Substitutions in a nanobody against a Ruminococcus zinc finger protein

The target was the zinc finger Ogr/Delta-type domain-containing protein from Ruminococcus.

Target sequence: MTKQNVRCDACGCAFVPEPKTQREGEIEYSFFNCDYCGKAYIVSVTDAALRRSIRKYRSLAEKLKGKPLSEETLRDVTVLKDANTKRAAELRQMYIREE

Starting nanobody, numbered sequentially rather than by an antibody scheme: DVQLVESGGGLVQAGGSLGLSCAASGTSGEILLMGWYRQAPGKQREMVATSAISGVINYADSAKGRFTISRDNAKNTVYLQMNSLKPEDTAVYYCNYLLRLSPIRNRDYWGQGTQVTVSS

Folding the sequences together gives this model.
């Protein structure tokens, strides 16, 4: 399924999330709101550098699709993916604070 | 500064009734959800009832048919009428308000809790 219901942990209602974006300077938030109570859920937080690095990864993965990969190439792709994941987690921690 | 004040707890015999209330002050944002949670000794806090700004109301299975949540938006107050109380309902009851701070930010506020004790 390309779309799936999620259940809001505040009001208990199920809905299909439709993420949207909002920028504050170089920081971009991807988020959705519960259709029933309006609670905001942050999907991701990126900066301009991370967005460029994600595009680099996607372009590389497409070029290598269906091709045999050397161990070195696989390692390089994995390192890039892991770095992107780590940076995304750092940005989330930095800009999303729950009290 | 948001402050929630609970009242209405106490000691009651099994089969009895209690009404809880929780008033909010200092709210400057939109209140998305008002709710009641409870925590019995040795257990995790669990949802009892919620009332969303949309008008949707949800009850835990253990509360259905016995408890009724209602609210007075003019007073920023939520109520929980508890009927047919059982010893299993013994817990600290907390009110919870979910406020919208911005399109991407919301924040939970909690009361200090009120004890409900149901004797057999």
């Amino acid at each position: 399924m390309t779309k799936q219901n999620v259940r809001c942990d505040a009001c208990g209602c199920a809905f299909v999330p439709e993420p949207k974006t909002q920028r504050e300077g170089e920081i971009e938030y991807s988020f959705f709101n519960c259709d029933y109570c309006g609670k905001a859920y942050i999907v991701s937080v990126t900066d301009a550098a991370l967005r460029r690095s994600i595009r680099k990864y996607r372009s590389l993965a497409e070029k290598l699709k269906g091709k045999p990969l050397s161990e070195e190439t696989l390692r390089d792709v994995t390192v890039l993916k892991d770095a992107n994941t780590k940076r995304a987690a750092e940005l989330r921690q930095m800009y999303i604070r729950e009290e | 500064d948001v402050q929630l004040v609970e009242s209405g707890g106490g000691l009651v015999q099994a089969g009895g009734s209690l009404g809880l209330s929780c008033a909010a002050s200092g709210t400057s944002g939109e209140i998305l959800l008002m709710g009641w949670y409870r925590q019995a000794p040795g257990k995790q806090r669990e949802m009892v009832a919620t009332s969303a700004i949309s008008g949707v109301i949800n009850y835990a299975d253990s509360a259905k048919g016995r408890f009724t949540i209602s609210r007075d938006n003019a007073k920023n107050t939520v109520y929980l009428q508890m009927n047919s109380l059982k010893p299993e309902d013994t817990a600290v009851y907390y009110c919870n308000y979910l406020l919208r701070l911005s399109p991407i930010r919301n924040r939970d506020y909690w009361g200090q809790g009120t004890q409900v004790t149901v004797s057999s």

All structures and binding effects described here were predicted by computation, and none was measured.

Trial 1, A52T/R107L, was predicted to be harmless but no improvement, so the starting nanobody remained the working design. In the binder's CDR2 loop, Ala52 rested against target Cys37, and the larger threonine also reached target Cys11. In CDR3, leucine gave up the salt bridge from Arg107 to target Glu99. Either both changes mattered little or they offset each other.

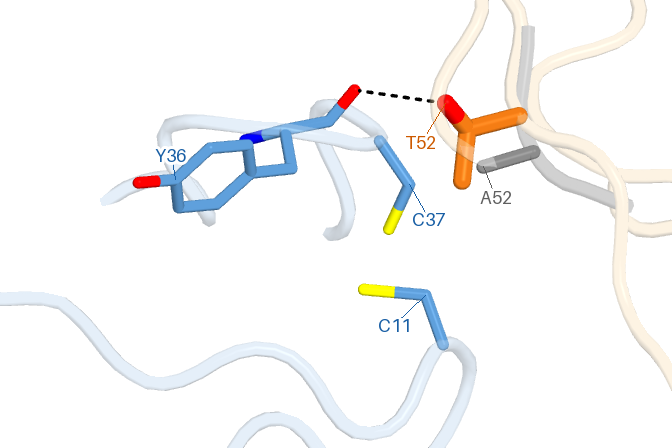
A52T near target Cys11, Tyr36 and Cys37, with the old side chain gray, the new one orange and target residues blue. These views use one predicted model apiece and draw its polar contacts as dashes; only those that persist from model to model count as bonds in the text.

Trial 2, L33Y/S54L, underperformed in silico and was dropped. Leu33 in CDR1 had lain against target Ala10 and Cys11, while Ser54 in CDR2 had hydrogen-bonded to the backbone of target Tyr36. The variant could not be placed reliably, so crowding by the tyrosine ring was only a possible explanation.

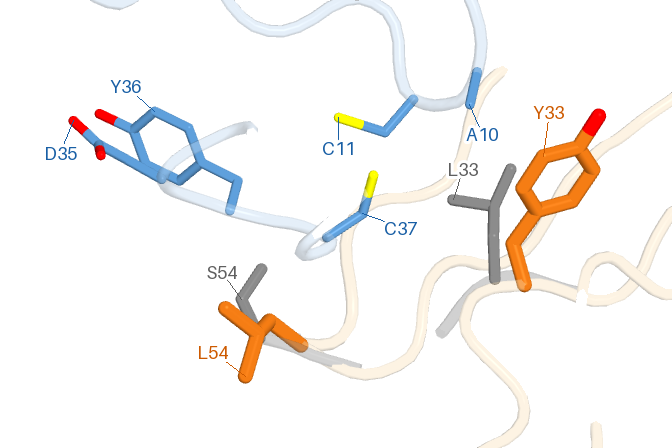
L33Y/S54L beside target Ala10, Cys11 and Tyr36.

In trial 3, L32D/N58L/P103I was predicted to be severely damaging and was rejected. Leu32 in CDR1 had touched target Cys37 and Gly38, Asn58 in CDR2 had hydrogen-bonded to the backbone of target Cys11, and the backbone of Pro103 in CDR3 had bonded to target Asn33. With every loop altered and no dependable model of the complex, the cause stayed unclear.

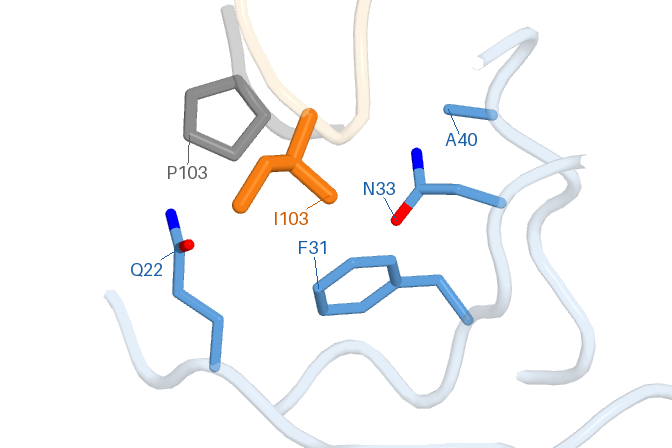
P103I overlaid on the earlier design's pose, near target Phe31 and Asn33.

Trial 4 introduced L32V/S54Y, which was predicted to be tolerated, without gain, and was not kept. Val32 still met target Cys37 and exchanged Gly38 for Lys39. Tyr54 lay against target Tyr36 but lacked serine's hydrogen bond, suggesting that the bond was dispensable here. Elsewhere, binder Pro103 gained packing while Ala52 and Asn106 lost some.

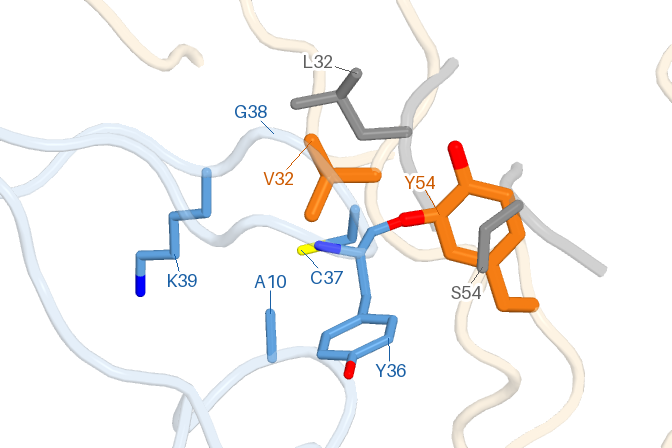
L32V/S54Y with target Tyr36, Cys37 and Lys39.

I53R/N58G/P103V, in trial 5, was expected neither to help nor to hurt, leaving the working design unchanged. CDR2 lost the packing of Ile53 and Ala52 against target Cys37, along with Asn58's hydrogen bond. Val103 kept the backbone bond to target Asn33 and added a nonpolar contact with target Phe31, which may have compensated.

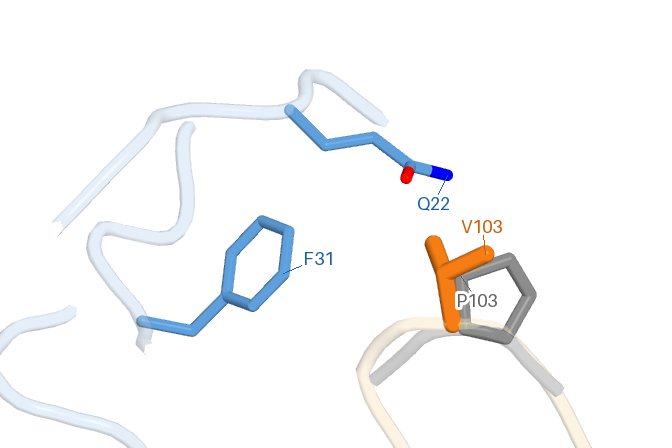
P103V next to target Gln22 and Phe31.

Trial 6, L32Y/P103F/N106F, was expected to reduce affinity sharply and was discarded. Aromatic rings replaced Leu32 near target Cys37, Pro103 near target Asn33, and Asn106, a CDR3 residue that had sat against target Lys39 and hydrogen-bonded to the Ala40 backbone. No reliable arrangement emerged. Phenylalanine cannot form such a bond through its side chain, but added bulk at any of these sites could also have been responsible.

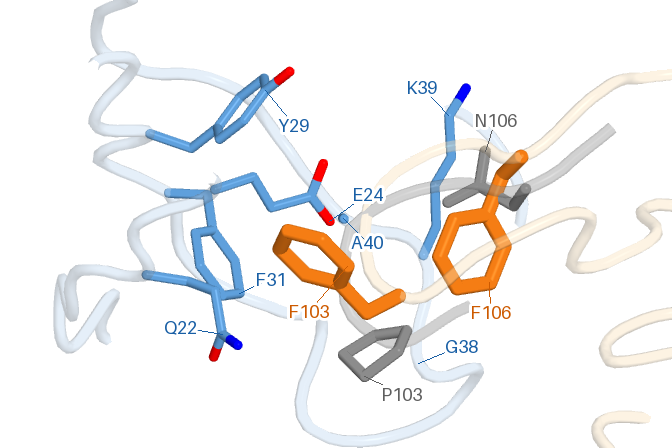
P103F/N106F among target Phe31, Lys39 and Ala40.

For trial 7, S102T/N106T/R107K in CDR3 was predicted to be neutral and was not adopted. Neither serine nor threonine at binder position 102 engaged the target steadily. Thr106, small and polar like asparagine, preserved the bond to target Ala40. Lys107 kept the positive charge yet only grazed target Glu99, again suggesting that the original salt bridge was not essential.

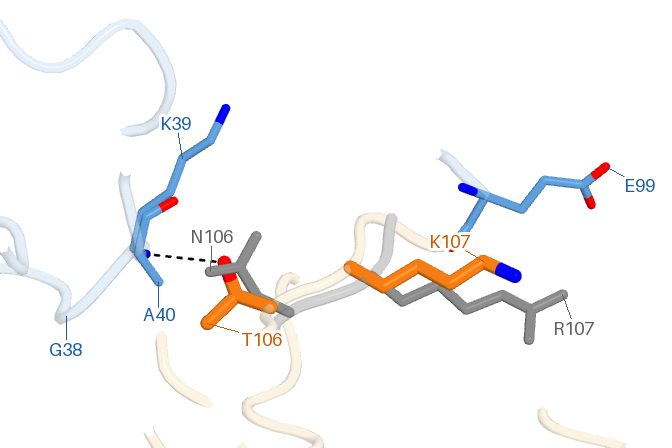
N106T/R107K alongside target Lys39, Ala40 and Glu99.

Trial 8, P103Y/I104W, roughly matched the working design in silico and did not replace it. Tyr103 added contact with target Phe31 and retained its backbone bond. Its CDR3 neighbor Ile104 had met target Gln22, Tyr29 and Phe31, and tryptophan extended that patch to Glu24 and Ile42. There was apparently room for large rings, but wider contact brought no predicted benefit.

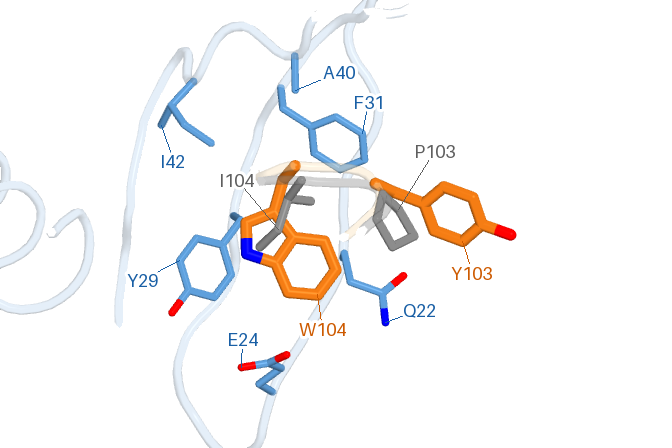
P103Y/I104W with target Gln22, Glu24, Tyr29, Phe31 and Ile42.

In trial 9, L32G/L33V/V56W was expected to enhance affinity and became the working design. Gly32 gave up nearly all of leucine's contact, while Val33 kept target Ala10 and exchanged Cys11 for Cys37. In CDR2, Val56 had touched target Cys13 and Tyr36, whereas tryptophan lay against Cys13 alone. Binder Arg100 and Pro103 gained contact with target Gly38 and Phe31, respectively, and binder Asn58 lost its hydrogen bond. A slimmer CDR1 may have let the loops settle better, but its effect could not be separated from the tryptophan's.

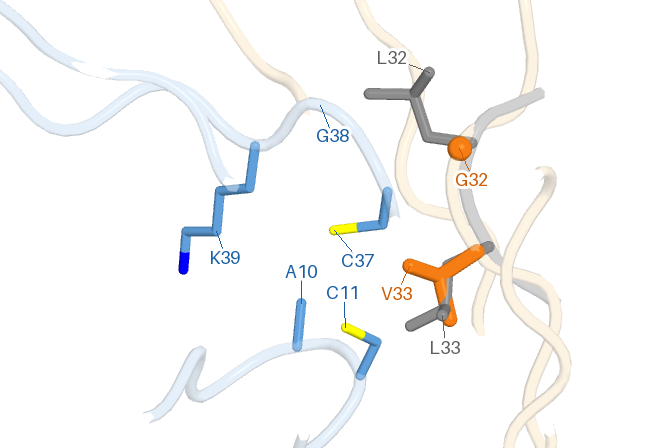
L32G/L33V near target Ala10, Cys11, Cys37 and Gly38.

Trial 10, V33Y/T50Y/A52M, was expected to hurt badly and was set aside. Binder Val33, Thr50 and Ala52 had clustered around target Ala10, Cys11 and Cys37, with Thr50 of CDR2 making only glancing contact. The enlarged variant had no trustworthy placement. Such cysteines often belong to a compact zinc site, which might leave little room for several large side chains.

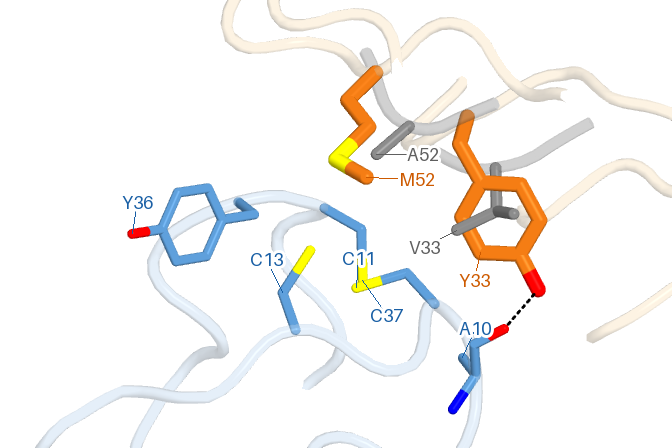
V33Y/A52M beside target Ala10, Cys11 and Cys37.

Trial 11 made R107Y/D108H in CDR3, which was predicted to be harmless but offered no advantage, and the working design stood. Arg107 had been resting against target Glu99, whereas tyrosine found no lasting partner. Asp108 had made no steady contact, and histidine merely brushed target Lys39. Neither new ring appeared well engaged.

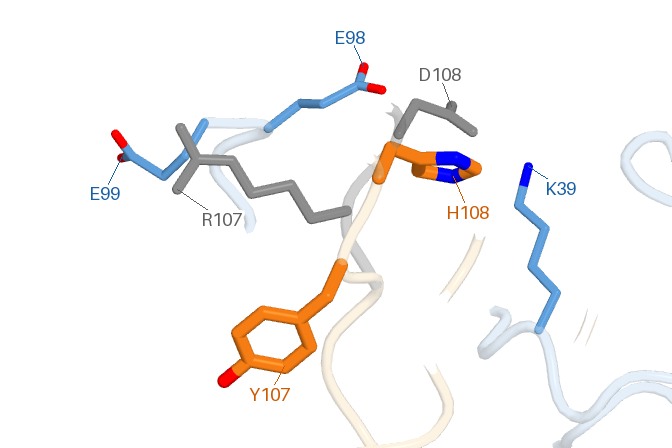
R107Y/D108H with target Lys39, Glu98 and Glu99.

P103H/I104Y, in trial 12, was predicted to be harmful and was not retained. His103 reproduced proline's contacts with target Phe31 and Asn33. Ile104 had been lying against target Tyr29, Phe31 and Ile42; tyrosine lost Ile42 but reached Gln22 and hydrogen-bonded to Glu24. The contacts did not readily explain the decline, and a new hydrogen bond was evidently no guarantee of improvement.

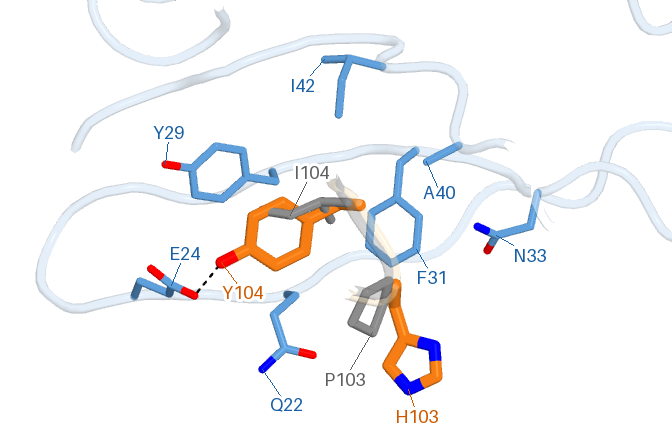
P103H/I104Y among target Glu24, Tyr29, Phe31 and Asn33.

Trial 13, N106T/R107Y/D108H, outperformed the working design in silico and was carried forward. Thr106 preserved asparagine's contacts with target Lys39 and Ala40. Tyr107 lay against target Arg97, where arginine had met Glu99, and the previously idle position 108 now touched target Ala10 and hydrogen-bonded to Lys39. Binder Ile53 and Arg100 lost their packing. Only N106T distinguished this variant from trial 11, so the branched threonine may have shaped the loop to bring both rings into contact. That benefit seemed to depend on context, since N106T had also been part of the neutral trial 7.

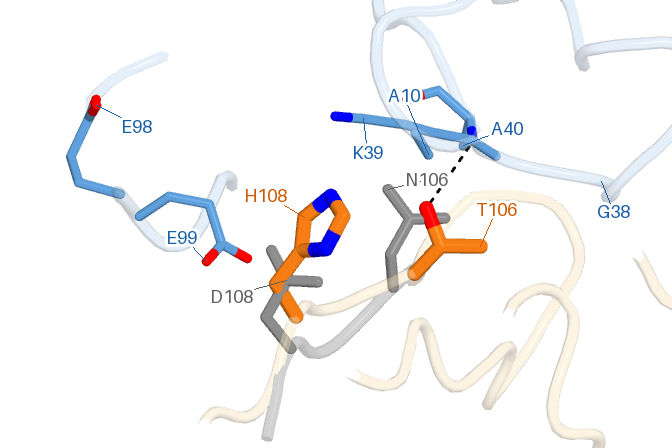
N106T/D108H near target Ala10, Lys39 and Ala40.

In trial 14, R100L/R105H in CDR3 was predicted to be advantageous and joined the working design. Arg100 had only skimmed target Asn33 and Gly38, whereas leucine settled against Gly38, plausibly because glycine leaves backbone exposed for a nonpolar side chain to cover. Arg105 had by then formed a salt bridge with target Glu24 and a hydrogen bond to Tyr29; histidine instead hydrogen-bonded to Glu24 and leaned on Tyr29. Binder Ile53 regained target Cys37, and binder Ile104 gained target Gln22 and Glu24. A closer fit may have outweighed the lost salt bridge, though neither substitution was tested alone.

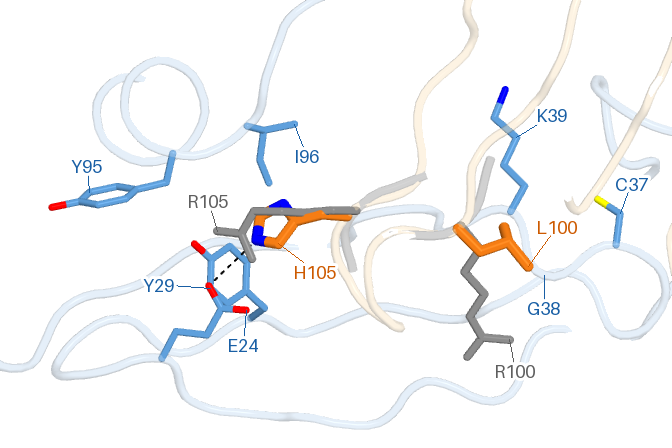
R100L/R105H with target Glu24, Tyr29 and Gly38.

Trial 15, I53Y/I104M/Y107F, underperformed by a wide margin in silico and was dropped. Ile53 had covered target Cys37, Ile104 the target patch around Tyr29 and Phe31, and Tyr107 target Arg97. No convincing complex was obtained. All three binder positions had accepted other residues earlier, so none was an obvious culprit.

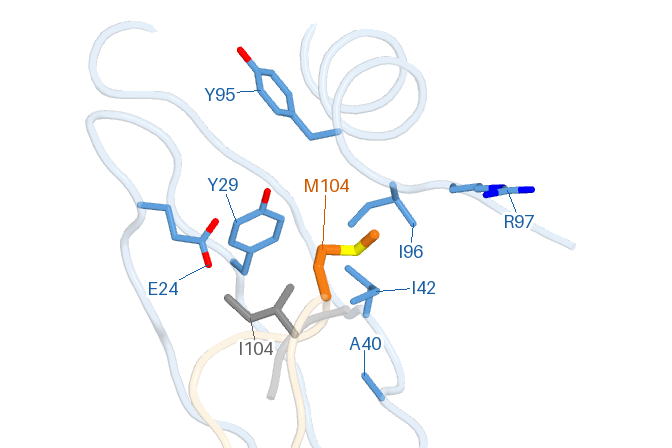
I104M beside target Glu24, Tyr29 and Ile42.

V33T/S54F/L98F, in trial 16, was predicted to be very harmful and was rejected. It put a hydroxyl where Val33 had met target Ala10 and Cys37, removed Ser54's hydroxyl beside target Tyr36, and enlarged Leu98, which had reached from CDR3 to target Lys39. The new contacts could not be modelled reliably. Because tyrosine had been tolerated at position 54, a ring there was not a sufficient explanation.

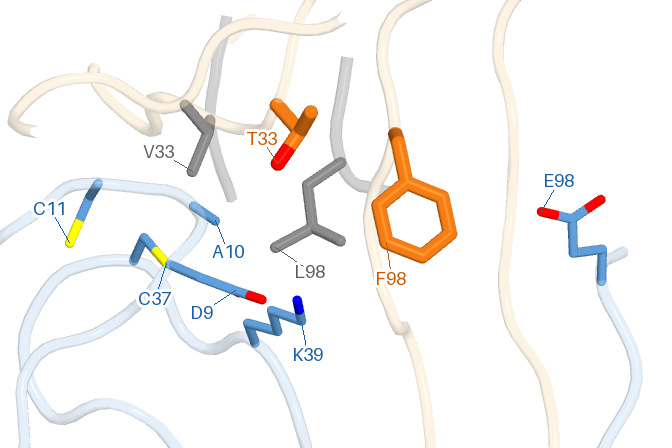
V33T/L98F near target Ala10, Cys37 and Lys39.

Trial 17, G32D/N58T/I104L, was expected to reduce affinity greatly and was not kept. Gly32 had scarcely reached target Cys37, and Asn58 had only brushed target Cys11 and Gly12, while Ile104 had been well seated around target Tyr29. The variant's placement was uncertain. As in trial 3, aspartate at position 32 might have been costly to shield from water, but the accompanying substitutions could equally have mattered.

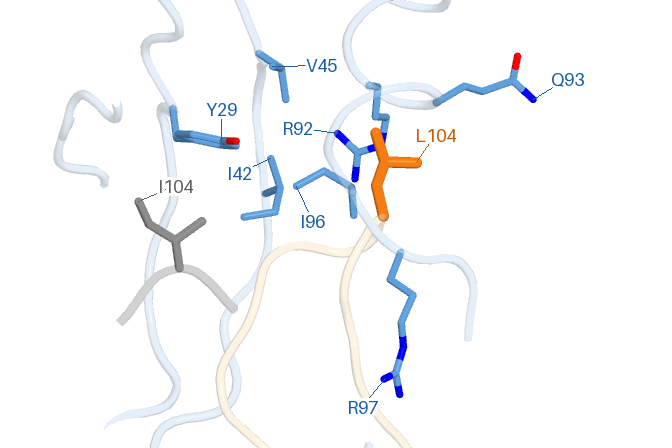
I104L overlaid on the earlier design's pose, near target Tyr29, Ile42 and Ile96.

The best design overall came from trial 14. It carried L32G/L33V/V56W/R100L/R105H/N106T/R107Y/D108H, far outperformed the starting nanobody in silico, and had a confidently modelled interface.

Final sequence: DVQLVESGGGLVQAGGSLGLSCAASGTSGEIGVMGWYRQAPGKQREMVATSAISGWINYADSAKGRFTISRDNAKNTVYLQMNSLKPEDTAVYYCNYLLLLSPIHTYHYWGQGTQVTVSS

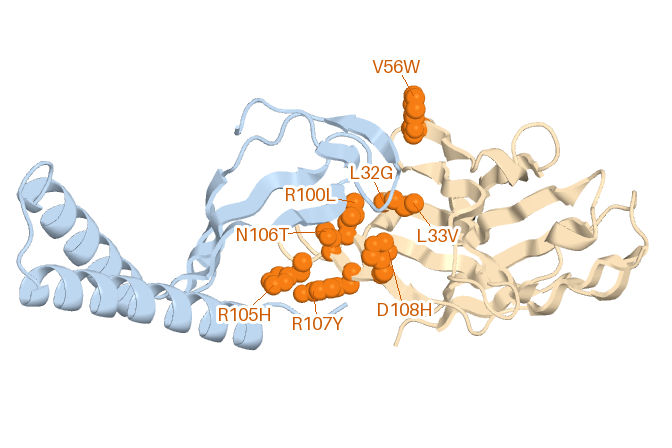
The whole final complex, with the target pale blue, the binder pale orange and side chains that differ from the start as orange spheres.

Around the target's cysteines, the predictions favored compact CDR1 residues, Gly32 and Val33, together with Trp56 against target Cys13. Binder Ile53 covered target Cys37 and binder Ser54 hydrogen-bonded to the backbone of target Tyr36, although each had been replaceable in one early combination.

CDR3 carried most of the modelled interface. The predictions favored nonpolar Leu98, Leu100 and Ile104 against target Lys39, Gly38 and the Tyr29 and Phe31 patch, respectively, with Pro103 supplying a backbone bond to target Asn33. They also favored His105 as a hydrogen-bonding partner for target Glu24, and a small polar Thr106 at the backbone of target Ala40, combined with Tyr107 on target Arg97 and His108 at target Lys39. The binder's unchanged Tyr109 also bonded to Arg97. Close packing and hydrogen bonds appeared to matter more than keeping arginine salt bridges.

The predictions disfavored combinations containing aspartate or tyrosine at binder position 32, tyrosine or threonine at 33, bulky residues at 50 and 52, phenylalanine at 98 or 106, or tyrosine, methionine or leucine at 104. Each came with other substitutions, so these were grounds for caution rather than proven individual faults.